Side-chain changes in a minibinder against a hemerythrin-like protein

The target is a hemerythrin-like metal-binding protein from Thermoanaerobacteraceae: MIKWRQSLSVGIDVIDEEHKELFKRVNDVFDACMKQQGQEKIYEILGFLKEYTVKHFGDEEKLLEKYKYPELPQHKKLHEKFVNDIKEIEDDVKENGVSVSIITTLNRKLVDWLINHISKVDKKYGEYIKAHPID

The starting design is a 64-residue minibinder: GLARLREKLRRLQRQQTRALARLARVDGDPRASGAEIQRAYKRVLKLRIAVAETELDVMEAEAQ

A model of the two together, with the target as the first chain:
């Protein structure tokens, strides 16, 4: 299983906990695939991932708005793209089941994206917030 | 060290590419058994995990 590590911390406890939950939900998708659970179950698990991702991005964007993070508009665009990618995967699984092309897409669009987004993009706003306290 | 971790990552990524290609061939072959397809599928998923864990190892080593 892919695990959150301290090196991925953005320095904000609530966000770090939400990132841990994202890794858990991504792992649930891969675990369901490994256990060859049916199309309907994998569709359900993708739905749980999408639902939590939307919640997390909402929490994150509210935080960034509070701190007036200058790159918030670009950050939102990255979030919108990822949610759309999950939705496209979800729709494809619903219509066509789990296929080789879906497995390739899951590897690229969920795992690689999440690791790179947290480690490179989210850490930037963590540094900004640390440098710009508002209380 | 870092050089060894980067080489391990590249080796695993090459294995992942080959495993994806094999899965595509086996899935497209009408003579392939269900068990052969499932083995190819499980190898792809296992390599995804190994690649992700090694990516994190590289990132931690780079931060030091």
């Amino acid at each position: 299983m892919i695990k959150w590590r301290q090196s991925l911390s953005v320095g904000i406890d609530v966000i770090d906990e939400e990132h841990k939950e994202l890794f858990k939900r991504v792992n649930d998708v891969f675990d369901a695939c490994m256990k060859q659970q049916g199309q309907e179950k994998i569709y359900e698990i993708l739905g749980f991932l999408k639902e939590y991702t939307v919640k997390h991005f909402g929490d994150e964007e509210k935080l960034l708005e509070k701190y007036k993070y200058p790159e918030l508009p670009q950050h939102k665009k990255l979030h919108e793209k990822f949610v759309n990618d999950i939705k496209e995967i979800e729709d494809d699984v619903k219509e066509n089941g789990v296929s080789v092309s879906i497995i390739t897409t899951l590897n690229r669009k969920l795992v690689d994206w999440l690791i790179n987004h947290i480690s490179k993009v989210d850490k930037k706003y963590g540094e900004y917030i640390k440098a710009h306290p508002i209380d | 060290g870092l050089a060894r971790l980067r080489e391990k990552l590249r080796r695993l990524q090459r294995q992942q590419t080959r495993a994806l290609a094999r899965l595509a061939r086996v899935d497209g072959d009408p003579r392939a058994s269900g068990a052969e397809i499932q083995r190819a599928y499980k190898r792809v998923l296992k390599l995804r995990i190994a690649v992700a864990e090694t990516e994190l190892d590289v990132m931690e080593a780079e931060a030091q």

The site on the target combines its N-terminal stretch, M1 to L8, with helical surface around F30 to M34 and V100 to K120. The binder lays its second helix along this site, while its first helix touches target V100. All structures and binding effects here are computed rather than measured, and may be mistaken. Each variant is compared with the parent sequence, meaning the best design up to that point.

Against the target, the form with L45V and E60R is predicted to perform far worse than the parent sequence. In the parent, binder L45 rests against target F30, C33 and M34, and binder E60 forms a salt bridge with target R5. The variant cannot be placed reliably, but valine's shorter reach and an arginine facing another arginine are both plausible costs.

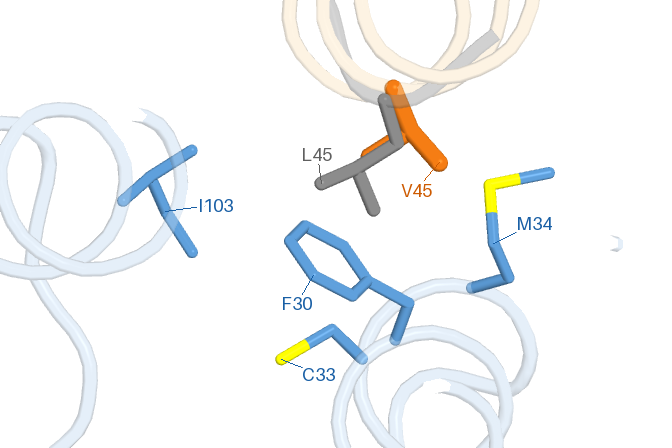
L45V laid onto the parent's pose, with the old side chain gray, the new one orange, and target F30, C33, M34 and I103 blue. Here and below, any dashes link polar atoms that lie close in one sampled model; the text counts only contacts that most of the models share.

With D27L and L56E set against the parent sequence, the predicted advantage goes to the parent. There, binder D27 touches target V100, and binder L56 lies against target R5 and L8. The new contacts are uncertain, though a carboxylate beside the target's leucine would probably be costly to bury.

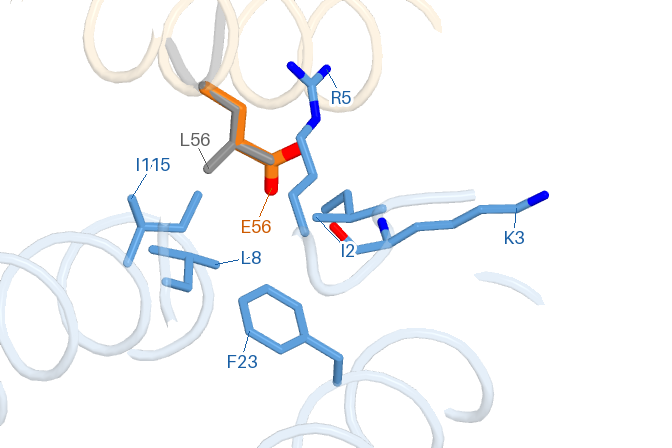
L56E laid onto the parent's pose, near target I2, R5, L8 and F23.

The model suggests that L23Y with L56Q leaves affinity far lower than before. No dependable pose emerges. Tyrosine may crowd target V100, which binder L23 touches, and glutamine at binder position 56 may be too polar even without a charge.

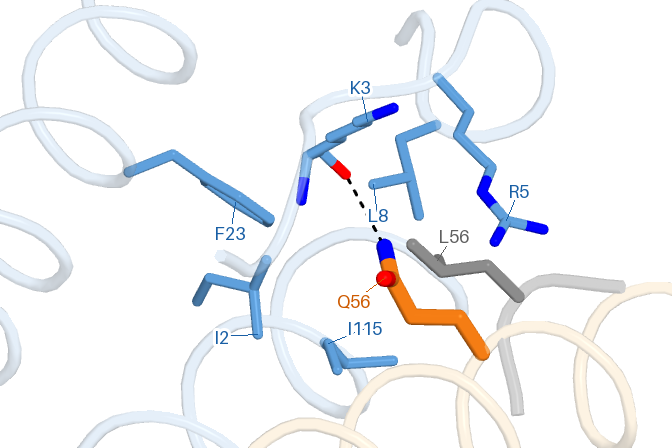
L56Q with target I2, R5, L8, F23 and I115.

The predicted outcome of I49L and E60R for engagement of the target is a large loss. Binder I49 meets target M1 in the parent, but the variant's placement is unresolved. Both variants carrying E60R fare badly, which suggests repulsion from target R5, although neither isolates that change.

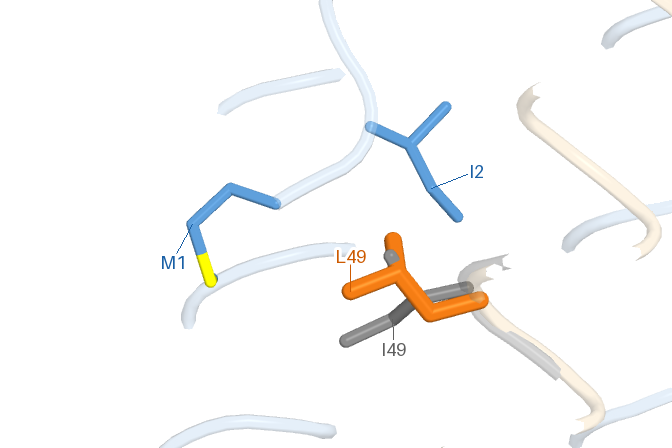
I49L laid onto the parent's pose, beside target M1 and I2.

K46R and I49L in the binder produce modelled binding about equivalent to that of the parent sequence. The arginine gives up the lysine's contact with target M34, and the leucine shifts from target M1 to I2. That I49L is tolerated here strengthens the case against E60R in the previous variant.

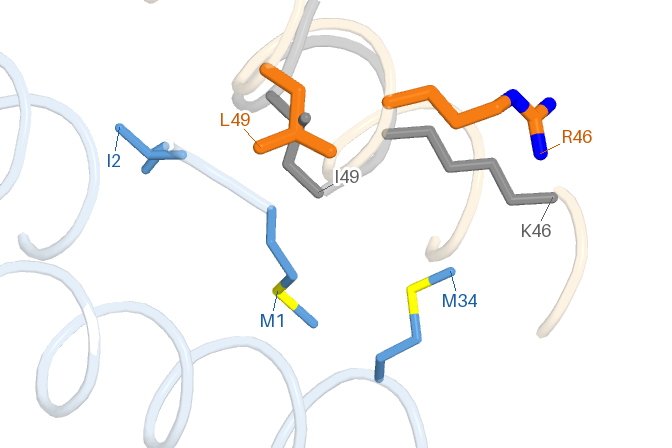
I49L and K46R with target M1, I2 and M34.

The form with D27V and L45M is expected to perform on a par with the parent sequence. Valine still touches target V100, and methionine keeps target F30 and M34 while losing C33. Binder Y41 also loses target C33, and binder Q38 its hydrogen bond to target Q36. A long nonpolar side chain seems an adequate substitute at binder position 45.

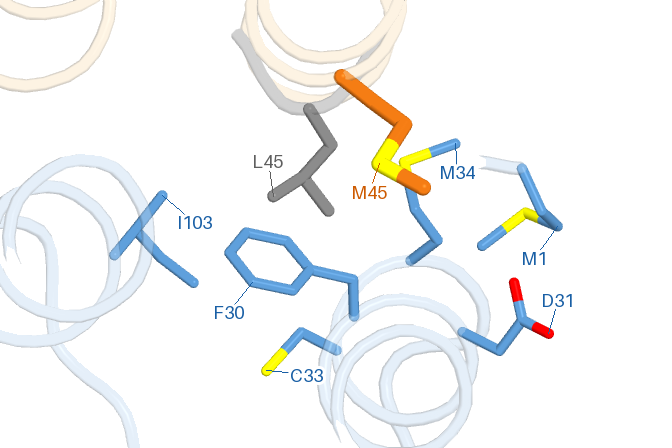
L45M with target F30, C33, M34 and I103.

Y41F with M59R versus the parent sequence is roughly a tie in predicted binding. Phenylalanine retains target C33 and I103 but not V98. Where methionine leans on target S119, arginine hydrogen-bonds to target N116 and S119, a gain perhaps offset by the nearby positive charge of target K120.

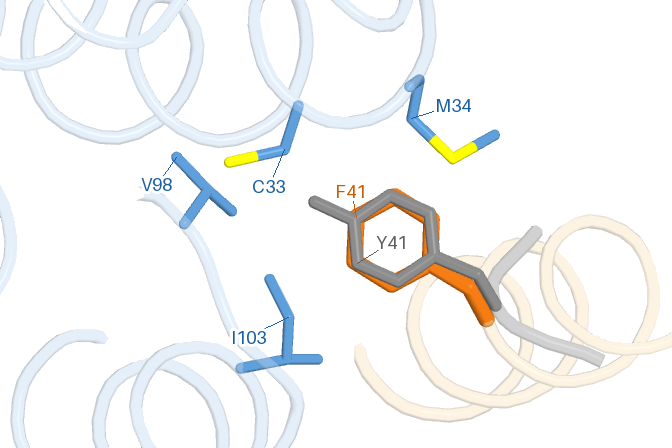
Y41F with target C33, M34, V98 and I103.

The model suggests that L56D and M59W leave affinity far lower than before. With no trustworthy pose, the tryptophan's effect near target S119 is unknown. Aspartate, however, joins glutamate and glutamine as a polar replacement for binder L56 in a losing variant, so the surface around target L8 probably needs a hydrophobic partner.

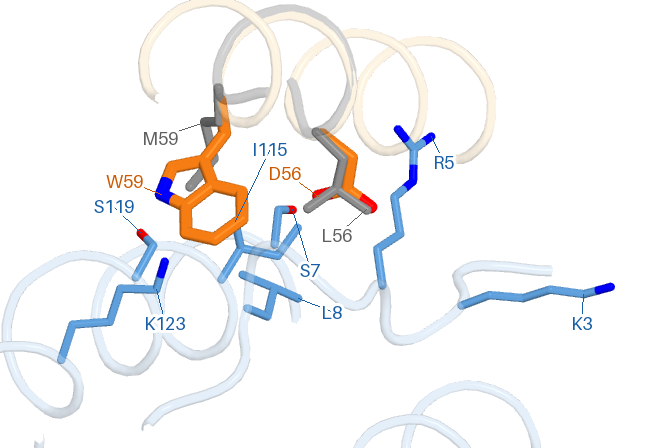
L56D and M59W laid onto the parent's pose, near target R5, L8, I115 and S119.

For R48F with E60D, the computed outcome is an improvement. Binder R48 contacts target F30, N107 and V111 and pairs with D112, whereas phenylalanine lies against target T104, N107 and R108. The nonpolar parts of those polar side chains may suit a ring well enough to repay the lost salt bridge. Binder D60 keeps the salt bridge to target R5 and hydrogen bond to S7. Elsewhere, binder K42 and A52 gain target M34 and I115 respectively, and binder E55 no longer sits near the like charge of target D112. Both changes carry forward.

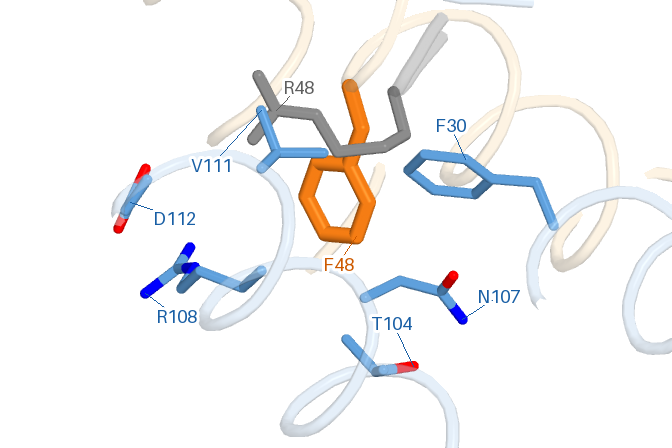
R48F with target T104, N107, R108, V111 and D112.

K42W and A52I, compared with this new parent sequence, produce looser predicted binding. Tryptophan simply keeps the lysine's contact with target M34. Isoleucine retains target I2 but trades I115 for V111, and binder E55 is again close to target D112. Extra bulk at binder position 52 may be nudging the helix out of place.

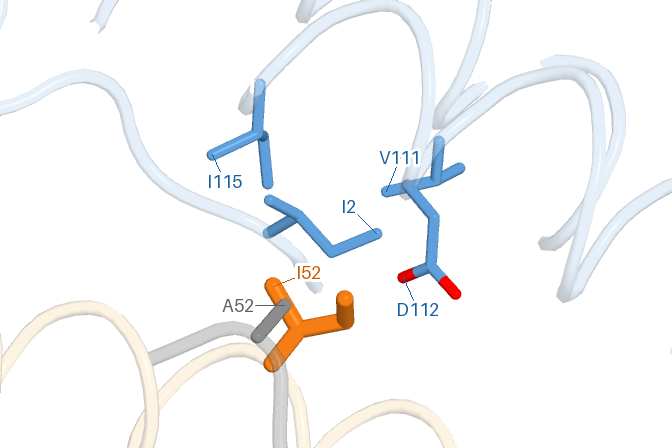
A52I with target I2, V111, D112 and I115.

Against the target, the form with L56W and D60E is predicted to perform better than the parent sequence. The leucine touches target R5 and I115, while tryptophan spreads across target I2, R5, L8, F23 and L114, apparently filling a largely hydrophobic pocket. Glutamate keeps the aspartate's polar bonds and lies more snugly against target R5 and S7. Binder Y41 also gains a hydrogen bond to target N107. The indole seems the likelier contributor, and both changes are kept.

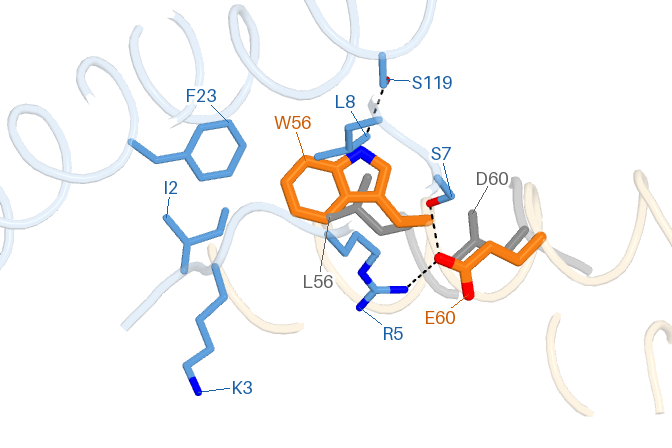
L56W and D60E with target I2, R5, S7, L8 and F23.

Between the variant with L45A and A52G and the parent sequence, predicted binding strongly favors the parent. The variant has no convincing placement. Alanine probably cannot reach across target F30, M34 and N107 as binder L45 does, while glycine removes the methyl group touching target I115 and may loosen the binder's helix.

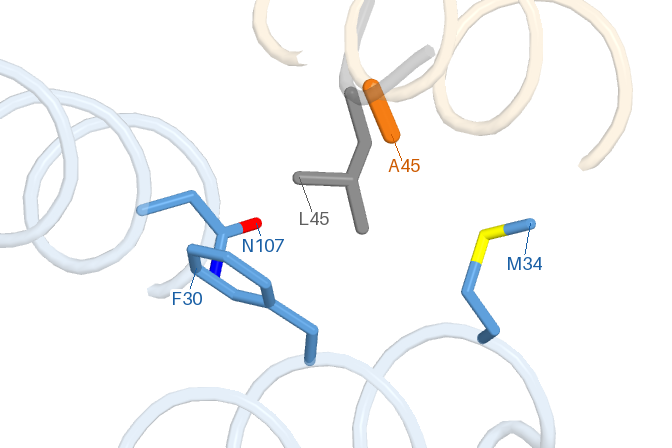
L45A laid onto the parent's pose, beside target F30, M34 and N107.

The model suggests that F48Q with A52M leaves affinity much lower than before. Again the pose is uncertain. Glutamine removes the ring lying on target T104, N107, R108 and V111, and methionine may not fit where alanine meets target I115. Either could account for the loss.

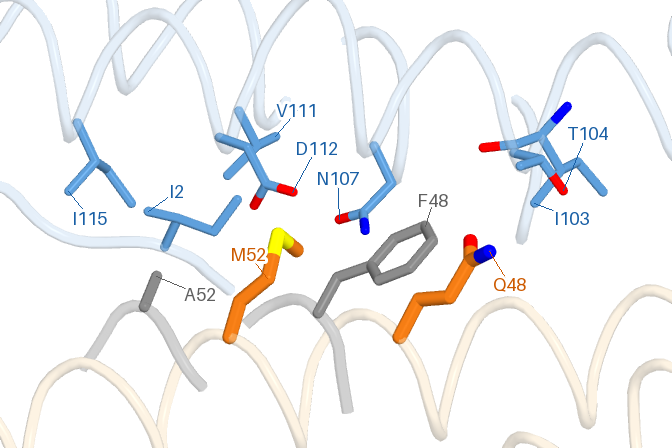
F48Q and A52M with target T104, N107, V111 and I115.

The expected outcome of E55W and M59L for engagement of the target is essentially no change. Tryptophan keeps the glutamate's contact with target I115 and adds K120, while leucine loses target S119 and finds no steady partner. The effects may cancel, or both may be small.

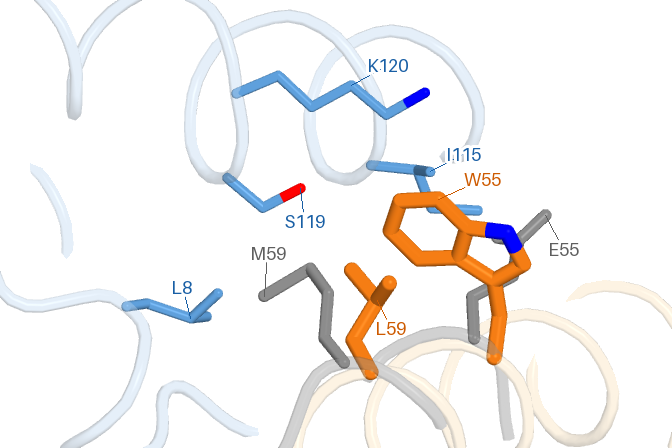
E55W and M59L with target L8, I115, S119 and K120.

K42M and M59L produce computed binding about equivalent to that of the parent sequence. Methionine touches target M34 as the lysine does, and binder position 59 exchanges target S119 for K120. Neither position appears very selective.

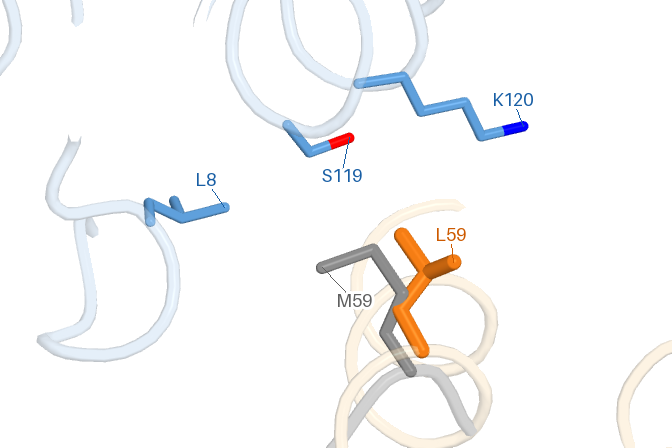
M59L with target L8, S119 and K120.

The form with Y41F and W56L is predicted to perform far worse than the parent sequence. Leucine touches target R5, L8 and I115 but misses the tryptophan's contacts with target I2, F23 and L114. Phenylalanine, lacking a hydroxyl, loses the hydrogen bond to target N107. The earlier tolerance of Y41F points toward W56L, but that bond was absent then, so both changes may matter.

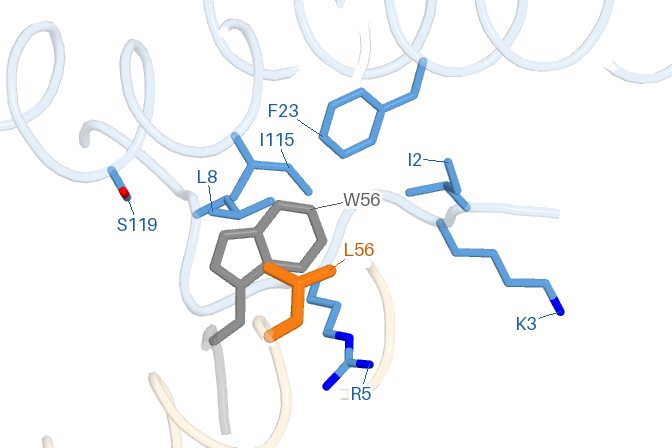
W56L with target I2, R5, L8, F23 and I115.

With Q38F and E60D set against the parent sequence, the predicted advantage goes to the variant. Glutamine touches only target Q36, whereas phenylalanine also reaches M34, and methionine is generally a good partner for an aromatic ring. Aspartate preserves the polar bonds to target R5 and S7. Since swaps in both directions at binder position 60 accompany gains, the ring is the more plausible cause. Both changes carry forward.

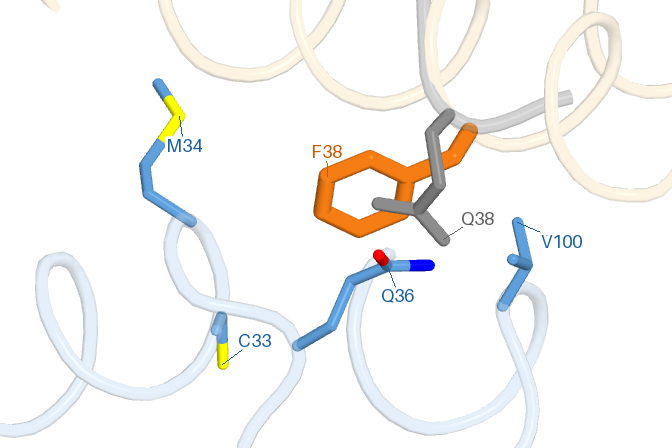
Q38F with target C33, M34, Q36 and V100.

The model suggests that A52S and W56L leave affinity far lower than before. Serine meets target I2 instead of I115. Leucine loses target I2, F23 and L114, along with the hydrogen bond that tryptophan makes to target S119 in this parent, and binder F38 loses target M34. This repeats the large loss seen with W56L, although the serine may contribute.

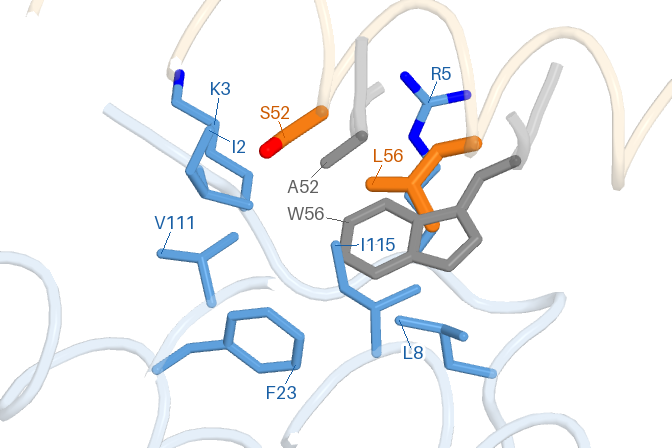
W56L and A52S with target I2, L8, F23, V111 and I115.

The best design overall carries Q38F, R48F, L56W and E60D, and is predicted to bind far better than the start: GLARLREKLRRLQRQQTRALARLARVDGDPRASGAEIFRAYKRVLKLFIAVAETEWDVMDAEAQ

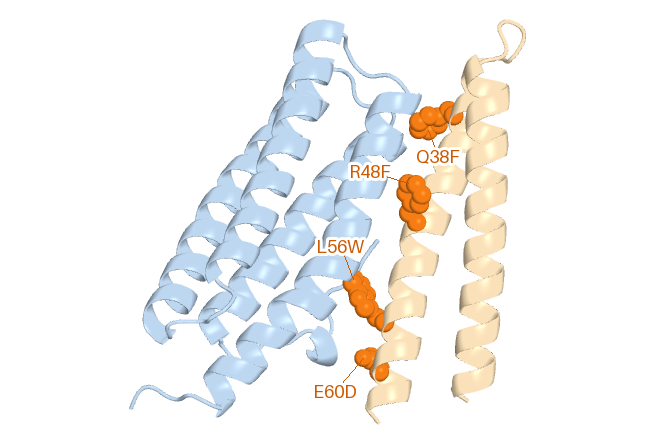
The final complex, with the target pale blue, the binder pale orange, and side chains that differ from the start as orange spheres.

For this target, the predictions favor a helix with a hydrophobic, aromatic-rich face. The best-supported feature is tryptophan at binder position 56, reaching target I2, L8, F23 and L114. They also favor phenylalanine at binder position 48 against target T104, N107 and R108, and at binder position 38 beside target M34 and Q36. Between these, binder position 41 suits an aromatic ring, with tyrosine able to bond to target N107, and binder position 45 suits leucine or methionine over target F30 and M34. Alanine is preferred at binder position 52, and either aspartate or glutamate at 60 can join binder D57 in pairing with target R5. Binder positions 42, 46, 55 and 59 look more permissive.

The predictions argue against polar or smaller residues at binder position 56, positive charge at 60, short side chains at 45, glutamine at 48, and replacing the alanine at 52. Because the changes come in pairs, these preferences are inferences from the pattern across variants.